A binder for this site must cover exposed hydrophobic side chains while also accommodating the acidic, basic and neutral polar groups around them. The target was a HicA family toxin of a type II toxin-antitoxin system from Methanomicrobiales, possibly a single domain of it, and the binder was a nanobody of 115 residues. All structures and outcomes described here were predicted by computer, and none was tested experimentally.

The target sequence was: MGTRKNRAIQRALLKKGFQQHNSKDIKLTLYHNGKKTRIVTWVSHGTKEISDKLIGIMAKQLKIEKSEFEDLVDCALSEQGLIDIYLDRWIQF

The starting nanobody was: QLQLVESGGGLVQAGGSMRLSCAASRNADDYSSGWHRQAPGKQRELVAKITGDEPTYADSVKGRFTISRDNTKNTVYLQMNSLKVEDTAVYYCAALLDYDGRLYWGQGTQVTVSS

Backbone model:
């Protein structure tokens, strides 16, 4: 629906097993059982707010629906809940 | 890594029953597992899967097939009842592991349903 603060999205994902790597863009990689997964999303440096369109793109990069991405950020979907989505839909991670 | 060993396939008459087994080579604490099938000239399709204790079935097999898991034996079963000629295919066991996020496949077993 609307925009979200970039810092809020980053903070939420860091609580959900993502690790941040800064370079040209900010790369957020999901780790599980101490291992790097292939689940990755990116945001730009310096952007204060993430548009609704970019939220949709980030959800697609995480291989989930936009509503599920928003649930992840809003703590309605847990770290294990995200993994359970991958297991249920046979999405390799 | 993980190996999946399938058994139970073969020839059966229409209306008959057959049980497939898929034994994992080691304990996999959390995983999603199930069965796909591939008929000649067709794409591989999901038949049934089980994640935790929750089964999911393709519409074409609902009410006829039952998937179950025995965690003490690291084995997943597919009970196939009221078999139809259309069920003829190579059946593949598969598992997606929580531990490493990877999808493992068995080598397949032929199921042939004769009229």
């Amino acid at each position: 629906m609307g925009t979200r603060k970039n810092r809020a999205i980053q903070r939420a994902l860091l609580k959900k097993g993502f690790q941040q790597h800064n370079s040209k863009d900010i790369k957020l990689t999901l780790y599980h059982n101490g291992k790097k997964t292939r689940i990755v999303t990116w945001v730009s440096h310096g952007t204060k707010e993430i548009s609704d369109k970019l939220i949709g793109i980030m959800a697609k990069q995480l291989k989930i629906e936009k509503s599920e991405f928003e649930d992840l950020v809003d703590c309605a979907l847990s770290e294990q809940g995200l993994i359970d989505i991958y297991l249920d839909r046979w999405i390799q991670f | 890594q993980l190996q999946l060993v399938e058994s139970g396939g073969g020839l059966v008459q229409a209306g008959g029953s057959m049980r497939l087994s898929c034994a994992a080579s080691r304990n996999a604490d959390d995983y999603s597992s199930g069965w796909h099938r591939q008929a000649p000239g067709k794409q591989r399709e999901l038949v049934a899967k089980i994640t935790g204790d929750e089964p999911t079935y393709a519409d074409s097999v609902k009410g006829r097939f039952t998937i179950s898991r025995d965690n003490t034996k690291n084995t997943v079963y597919l009970q196939m009842n009221s078999l139809k000629v259309e069920d003829t295919a190579v059946y593949y066991c598969a598992a997606l592991l929580d531990y490493d996020g990877r999808l493992y496949w068995g080598q397949g077993t032929q199921v042939t349903v004769s009229s």

Residues were numbered sequentially along each chain, not by an antibody scheme. At the outset, the target's Trp90 lay against the binder's His36, Lys49, Ala94, Leu96 and Leu103. The binder's third binding loop, CDR3, also reached target residues His32, Asn33, Leu87 and Phe93. Each step altered the incumbent, the best design so far, and only an improvement replaced it.

The first step combined T51H in CDR2 with R102Y in CDR3, and the modelled interaction stayed about the same. Thr51 had only grazed the target, whereas His51 rested on the target's Asp84 and Leu87 and hydrogen-bonded to its Asp88. Tyr102 remained peripheral, like the arginine before it. The binder's Asp30 also came near the target's Asp84, a repulsion that may have offset any gain. The starting design remained the incumbent.

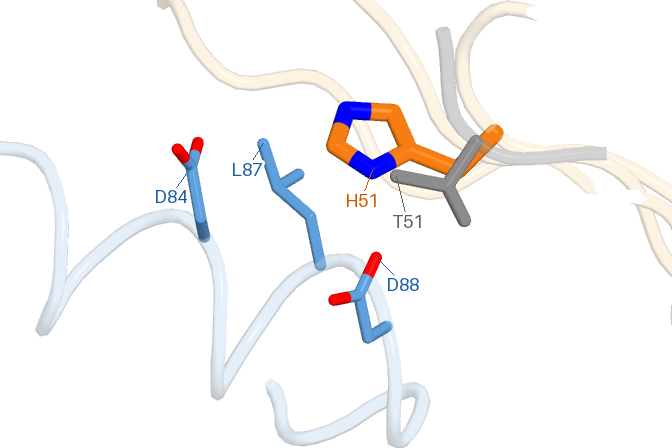
T51H beside target Asp84, Leu87 and Asp88, with the old side chain gray, the new one orange and target residues blue. Here and below, any dashes link polar atoms that lie close in one sampled model; the discussion ignores those that don't recur across predictions.

Step two paired S32A in CDR1 with E54N in CDR2, and the modelled interaction grew stronger. Ala32 gave up serine's hydrogen bonds to the target's Trp90 and Leu87 backbone but still lay against Leu87. Asn54 brushed the target's Asp88, where glutamate had made no lasting contact. A methyl group plausibly suited the hydrophobic patch, and removing a negative charge near Asp88 may have helped, but the effects could not be separated. Both substitutions were carried forward.

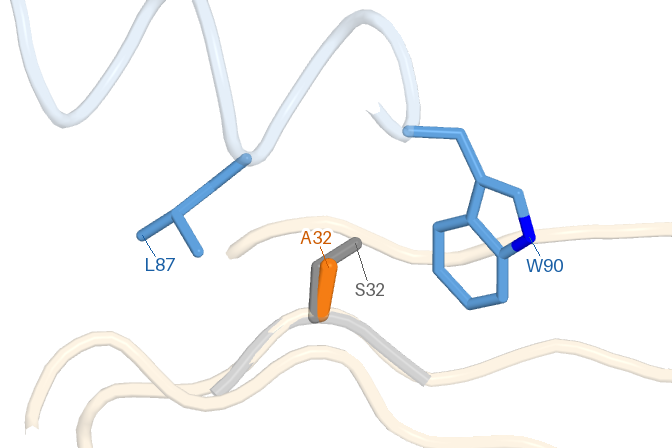
S32A beside target Leu87 and Trp90.

With S33A in CDR1 and Y99N in CDR3, the modelled interaction was essentially unchanged. Binder position 33 only skimmed the target's Trp90 with either side chain. Asn99 lost the tyrosine's packing and backbone hydrogen bond with the target's Asn33. Meanwhile the binder's Asp98 gained a hydrogen bond to that asparagine and lost its backbone bond to the target's His32. Neither substitution was kept.

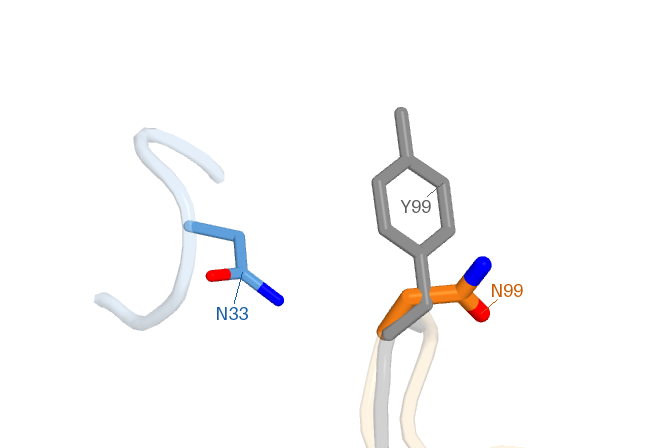
Y99N beside target Asn33.

Step four introduced R102E and L103V in CDR3, which strengthened the modelled interaction. Arg102 had hardly met the target, but Glu102 formed a salt bridge with its Arg38 and a hydrogen bond to its Gln92. Val103 retained leucine's packing against the target's Trp90 and Gln92, though not the backbone bond to Gln92, and the binder's Thr51 gained a hydrogen bond to the target's Leu87 backbone. Charge reversal beside an arginine seemed the likeliest benefit, although it was not tested alone. This design became the incumbent.

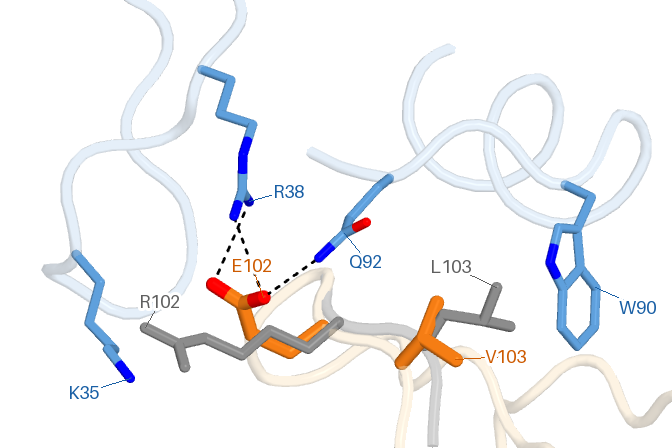
R102E and L103V beside target Lys35, Arg38, Trp90 and Gln92.

Next came D100S and G101R, also in CDR3, and the modelled interaction became far weaker. The binder could no longer be placed reliably, so its new contacts were unknown. Asp100 had been marginal, but Gly101 had made a hydrogen bond, backbone to backbone, with the target's Phe93. Glycine allows close approaches and backbone angles that other residues disfavor, and arginine may have disrupted that geometry. The pair was discarded.

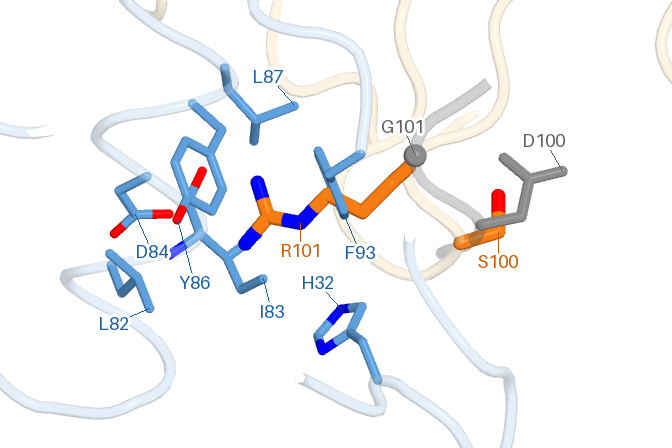
D100S and G101R laid onto the earlier design's pose, near target His32, Ile83, Tyr86 and Phe93.

Step six tried D100S with G101D, and again the modelled interaction was much weaker. No dependable arrangement emerged, and the incumbent stood. Opposite charges at binder position 101 had fared alike, suggesting a problem of shape, although the shared D100S could also have been responsible.

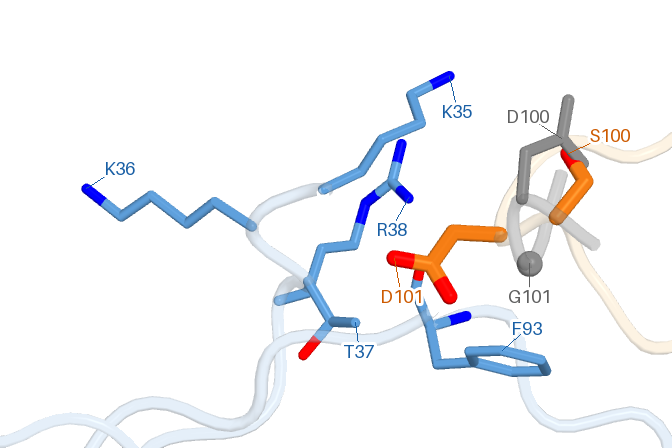
D100S and G101D laid onto the earlier design's pose, near target Lys35, Arg38 and Phe93.

The combination of T51Y and Y99E weakened the modelled interaction greatly. Thr51 had engaged the target's Leu87 and Asp88, and Tyr99 its Asn33, but the variant's position was too uncertain to show what replaced these contacts. Either added bulk in CDR2 or the exchange of a ring for a carboxylate in CDR3 might have been costly. The variant was set aside.

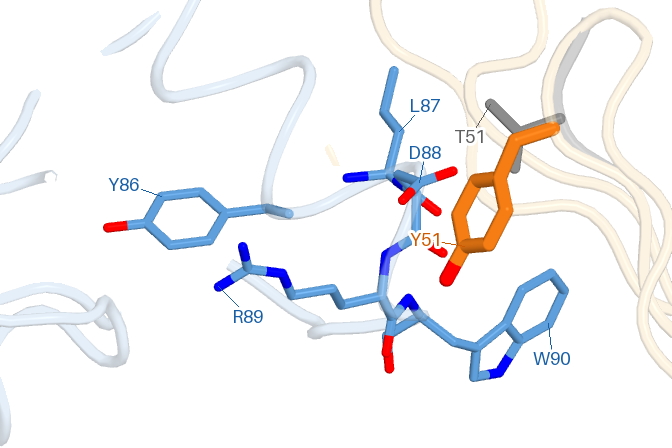
T51Y laid onto the earlier design's pose, near target Leu87, Asp88 and Trp90.

In step eight, S33I and G101T left the modelled interaction far weaker, and the incumbent was retained. The complex had no trustworthy geometry. Since the binder's Ser33 had scarcely reached the target, suspicion fell more naturally on placing branched threonine where glycine had met the target's Phe93.

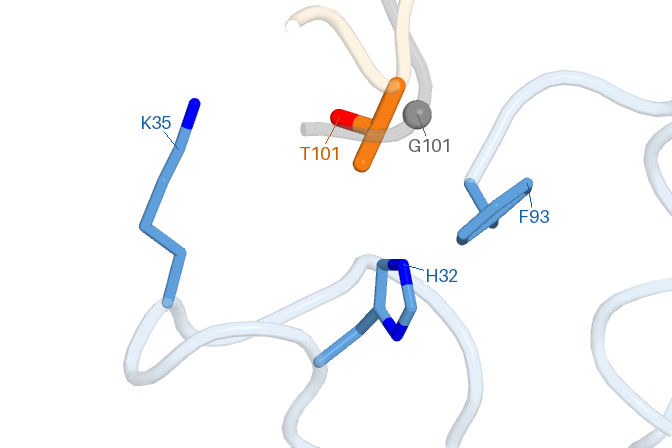
G101T near target His32, Lys35 and Phe93.

When D98E and D100L were made together in CDR3, the modelled interaction weakened sharply. Asp98 had hydrogen-bonded to the target's His32 and Gln80, despite lying near the like charge of its Asp84. A longer side chain may have misaligned those bonds, or leucine may have suited the loop's edge poorly. Without a reliable structure the cause stayed open, and both were dropped.

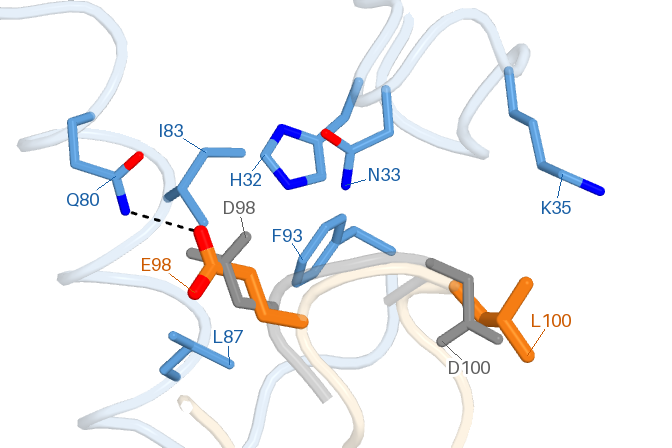
D98E and D100L near target His32, Lys35, Gln80 and Phe93.

Step ten joined T51N to G101M and gave a much weaker modelled interaction. The variant, which found no convincing placement, was rejected. Thr51 and Gly101 had both bonded to the target's backbone, so either change could have mattered, but flexible, uncharged methionine had now fared like the other replacements for glycine.

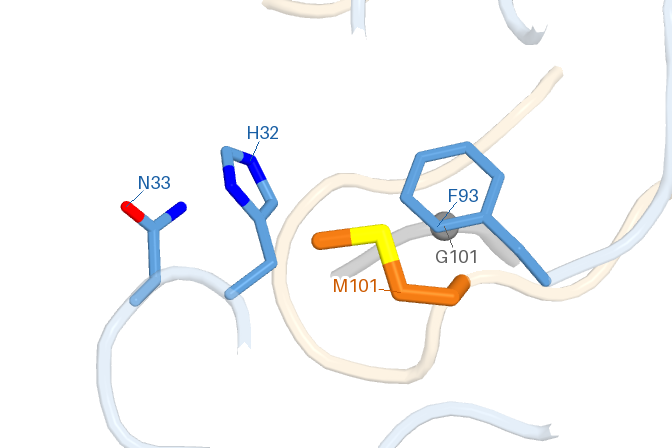
G101M near target His32, Asn33 and Phe93.

After L96V and G101I, both in CDR3, the modelled interaction was again far weaker. Leu96 had rested on the target's Leu87 and Trp90, which the shorter valine might reach less well. No credible arrangement was available to confirm this, and losing the glycine offered an explanation of its own. The incumbent held.

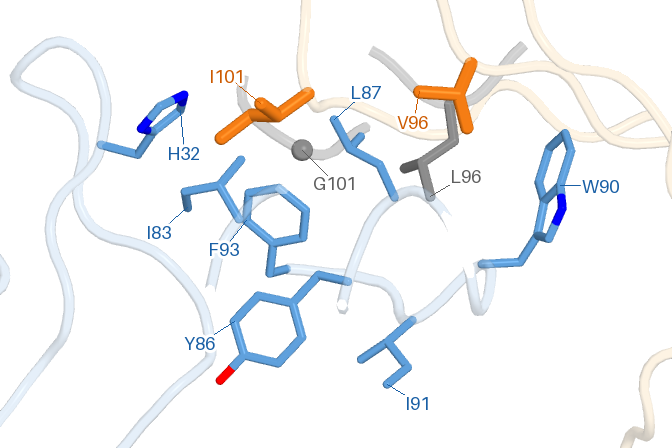
L96V and G101I near target Leu87, Trp90 and Phe93.

Step twelve placed A32F in CDR1 and A95Y in CDR3, with a large weakening of the modelled interaction. Ala32 had fitted against the target's Leu87 and Trp90, while Ala95 lay at the fringe of that tryptophan. The rings may have crowded the interface or disturbed the nanobody's own loops, but their contacts could not be established. Both alanines stayed.

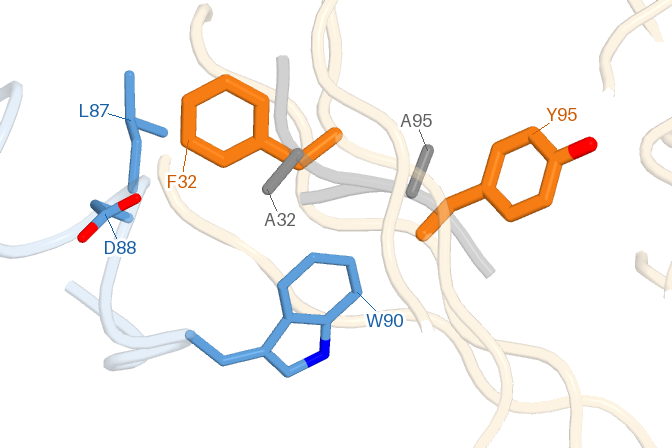
A32F and A95Y near target Leu87, Asp88 and Trp90.

Step thirteen combined T51Y with G52K in CDR2, and the modelled interaction became stronger. Tyr51 lost threonine's bond to the target's Leu87 backbone, but spread across its Asp84, Leu87 and Asp88 and hydrogen-bonded to Asp84. Lys52 formed a salt bridge with the same aspartate, where glycine had had no stable contact. A hydroxyl donor and a positive charge apparently suited this acidic helix face, and both entered the incumbent. Tyr51 was thus acceptable beside Lys52, which pointed tentatively to Y99E as the difficulty in step seven.

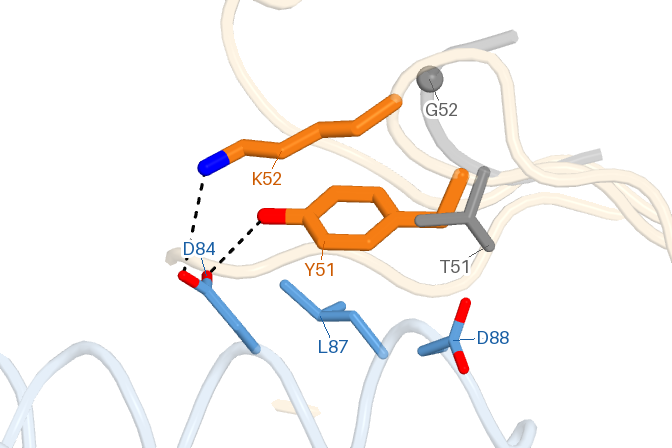
T51Y and G52K beside target Asp84, Leu87 and Asp88.

With K49Y in CDR2 and Y99V in CDR3, the modelled interaction turned far weaker. Lys49, originally paired with the target's Asp88, by now lay along its Arg89 and Trp90, while Tyr99 leaned on its Asn33 and Lys35. A rigid ring may have fitted poorly in place of flexible lysine, and valine offered less surface than tyrosine. The variant could not be positioned with confidence and was not adopted.

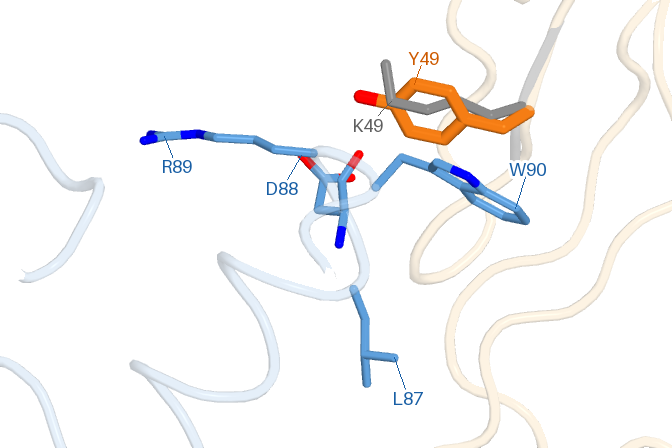
K49Y laid onto the earlier design's pose, near target Asp88, Arg89 and Trp90.

Step fifteen, S33M with Y99T, made the modelled interaction weaker. Met33 stayed as peripheral as serine. Thr99 lost the packing against the target's Asn33 and Lys35 and the backbone bond to Asn33, and the binder's Asp98 lost its backbone bond to the target's His32. Tyrosine may therefore have helped seat this stretch of loop, although the neutral result with asparagine in step three suggested it was not indispensable. Tyr99 and Ser33 were retained.

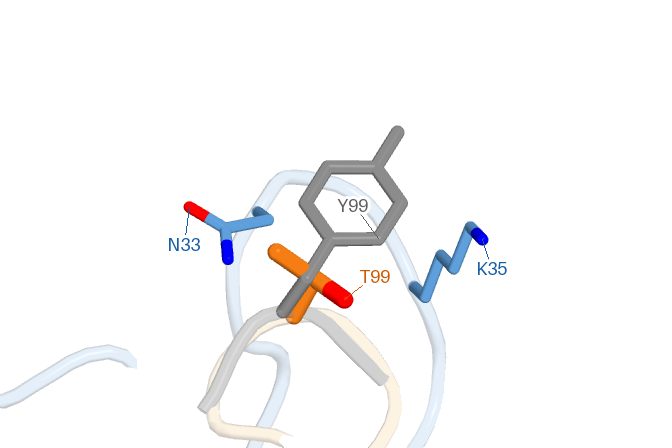
Y99T beside target Asn33 and Lys35.

Pairing L96V with D98N produced a much weaker modelled interaction. Val96 still met the target's Leu87 and Trp90 but, unlike leucine, missed its Ile91 and Gln92, and the binder's Val103 came away from Trp90. Asn98 avoided the repulsion from the target's Asp84 and kept the bond to its Gln80, but lost the side-chain bond to its His32. Thinner hydrophobic packing was a plausible cause, and the pair was rejected.

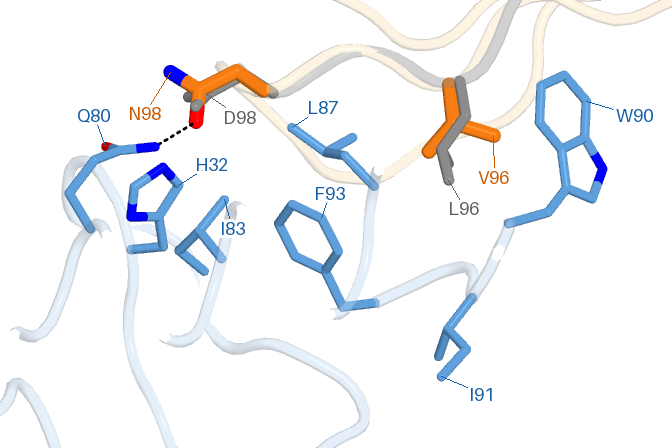
L96V and D98N beside target His32, Gln80, Leu87, Trp90 and Ile91.

In step seventeen, S33V and D98K left the modelled interaction about level. Val33 only grazed the target's Trp90. Lys98 exchanged the side-chain hydrogen bonds to the target's His32 and Gln80 for a salt bridge with its Asp84, preserving the backbone bond to His32 and the contact with Leu87. The binder's Leu96 slipped off the target's Ile91. Gains and losses appeared to cancel, and the incumbent remained.

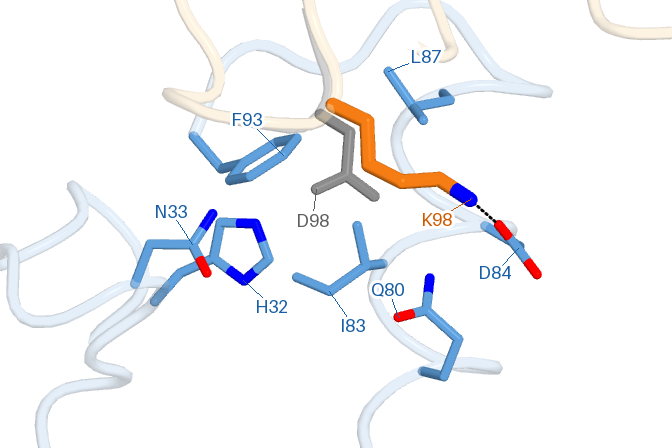
D98K beside target His32, Gln80, Asp84 and Leu87.

Step eighteen tested N54Y with D98N, and the modelled interaction showed no appreciable change. Tyr54 lost asparagine's hydrogen bond to the target's Asp88, and Asn98 lost the side-chain bonds to its His32 and Gln80. Relief of the repulsion between position 98 and the target's Asp84 may have compensated, though the binder's Asp30 now approached that aspartate. Neither substitution was kept, but the tolerance of D98N here implicated L96V in step sixteen.

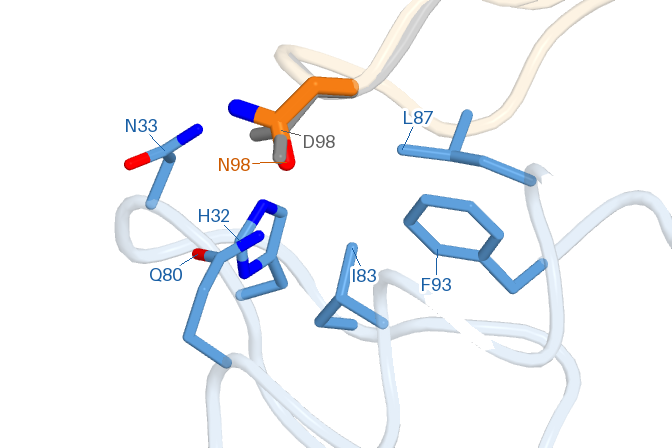
D98N beside target His32, Gln80 and Leu87.

The best design overall was the incumbent from step thirteen, carrying S32A, T51Y, G52K, E54N, R102E and L103V. Its modelled interaction was far stronger than that of the starting nanobody, and its interface was predicted with confidence.

Its sequence was: QLQLVESGGGLVQAGGSMRLSCAASRNADDYASGWHRQAPGKQRELVAKIYKDNPTYADSVKGRFTISRDNTKNTVYLQMNSLKVEDTAVYYCAALLDYDGEVYWGQGTQVTVSS

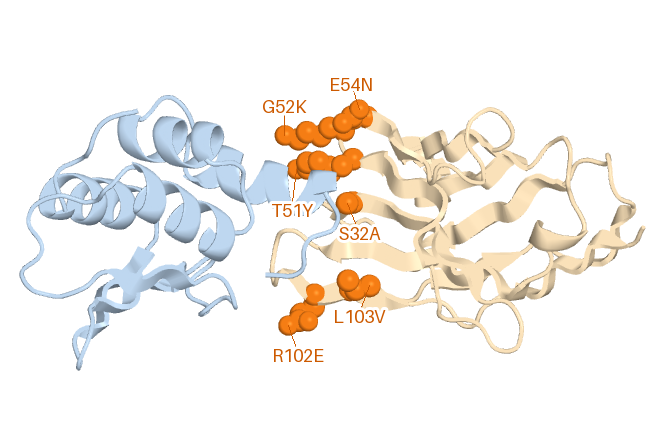
The whole final complex, with the target pale blue, the binder pale orange and side chains that differ from the start as orange spheres.

The predictions favored a binder that enclosed the target's Leu87 and Trp90 in closely fitted side chains. Binder residues Ala32, Lys49, Ala94, Leu96 and Val103 supplied this surface, together with framework His36 and Leu46, and leucine's reach at position 96 appeared to matter. Around this core, the favored chemistry complemented the target's charges: the binder's Tyr51, Lys52 and Asn54 faced the acidic Asp84 and Asp88, and its Glu102 faced Arg38. Binder position 98 accepted aspartate, lysine or, in one pairing, asparagine, while no variant that replaced Tyr99 brought an improvement.

The predictions most consistently disfavored replacing the binder's Gly101, whose backbone met the target's Phe93. They also argued against shortening Leu96 and, less certainly, against aromatic rings at binder positions 32, 49 and 95 or glutamate at 98 or 99. Because the substitutions always came in pairs, each of these preferences remained an inference.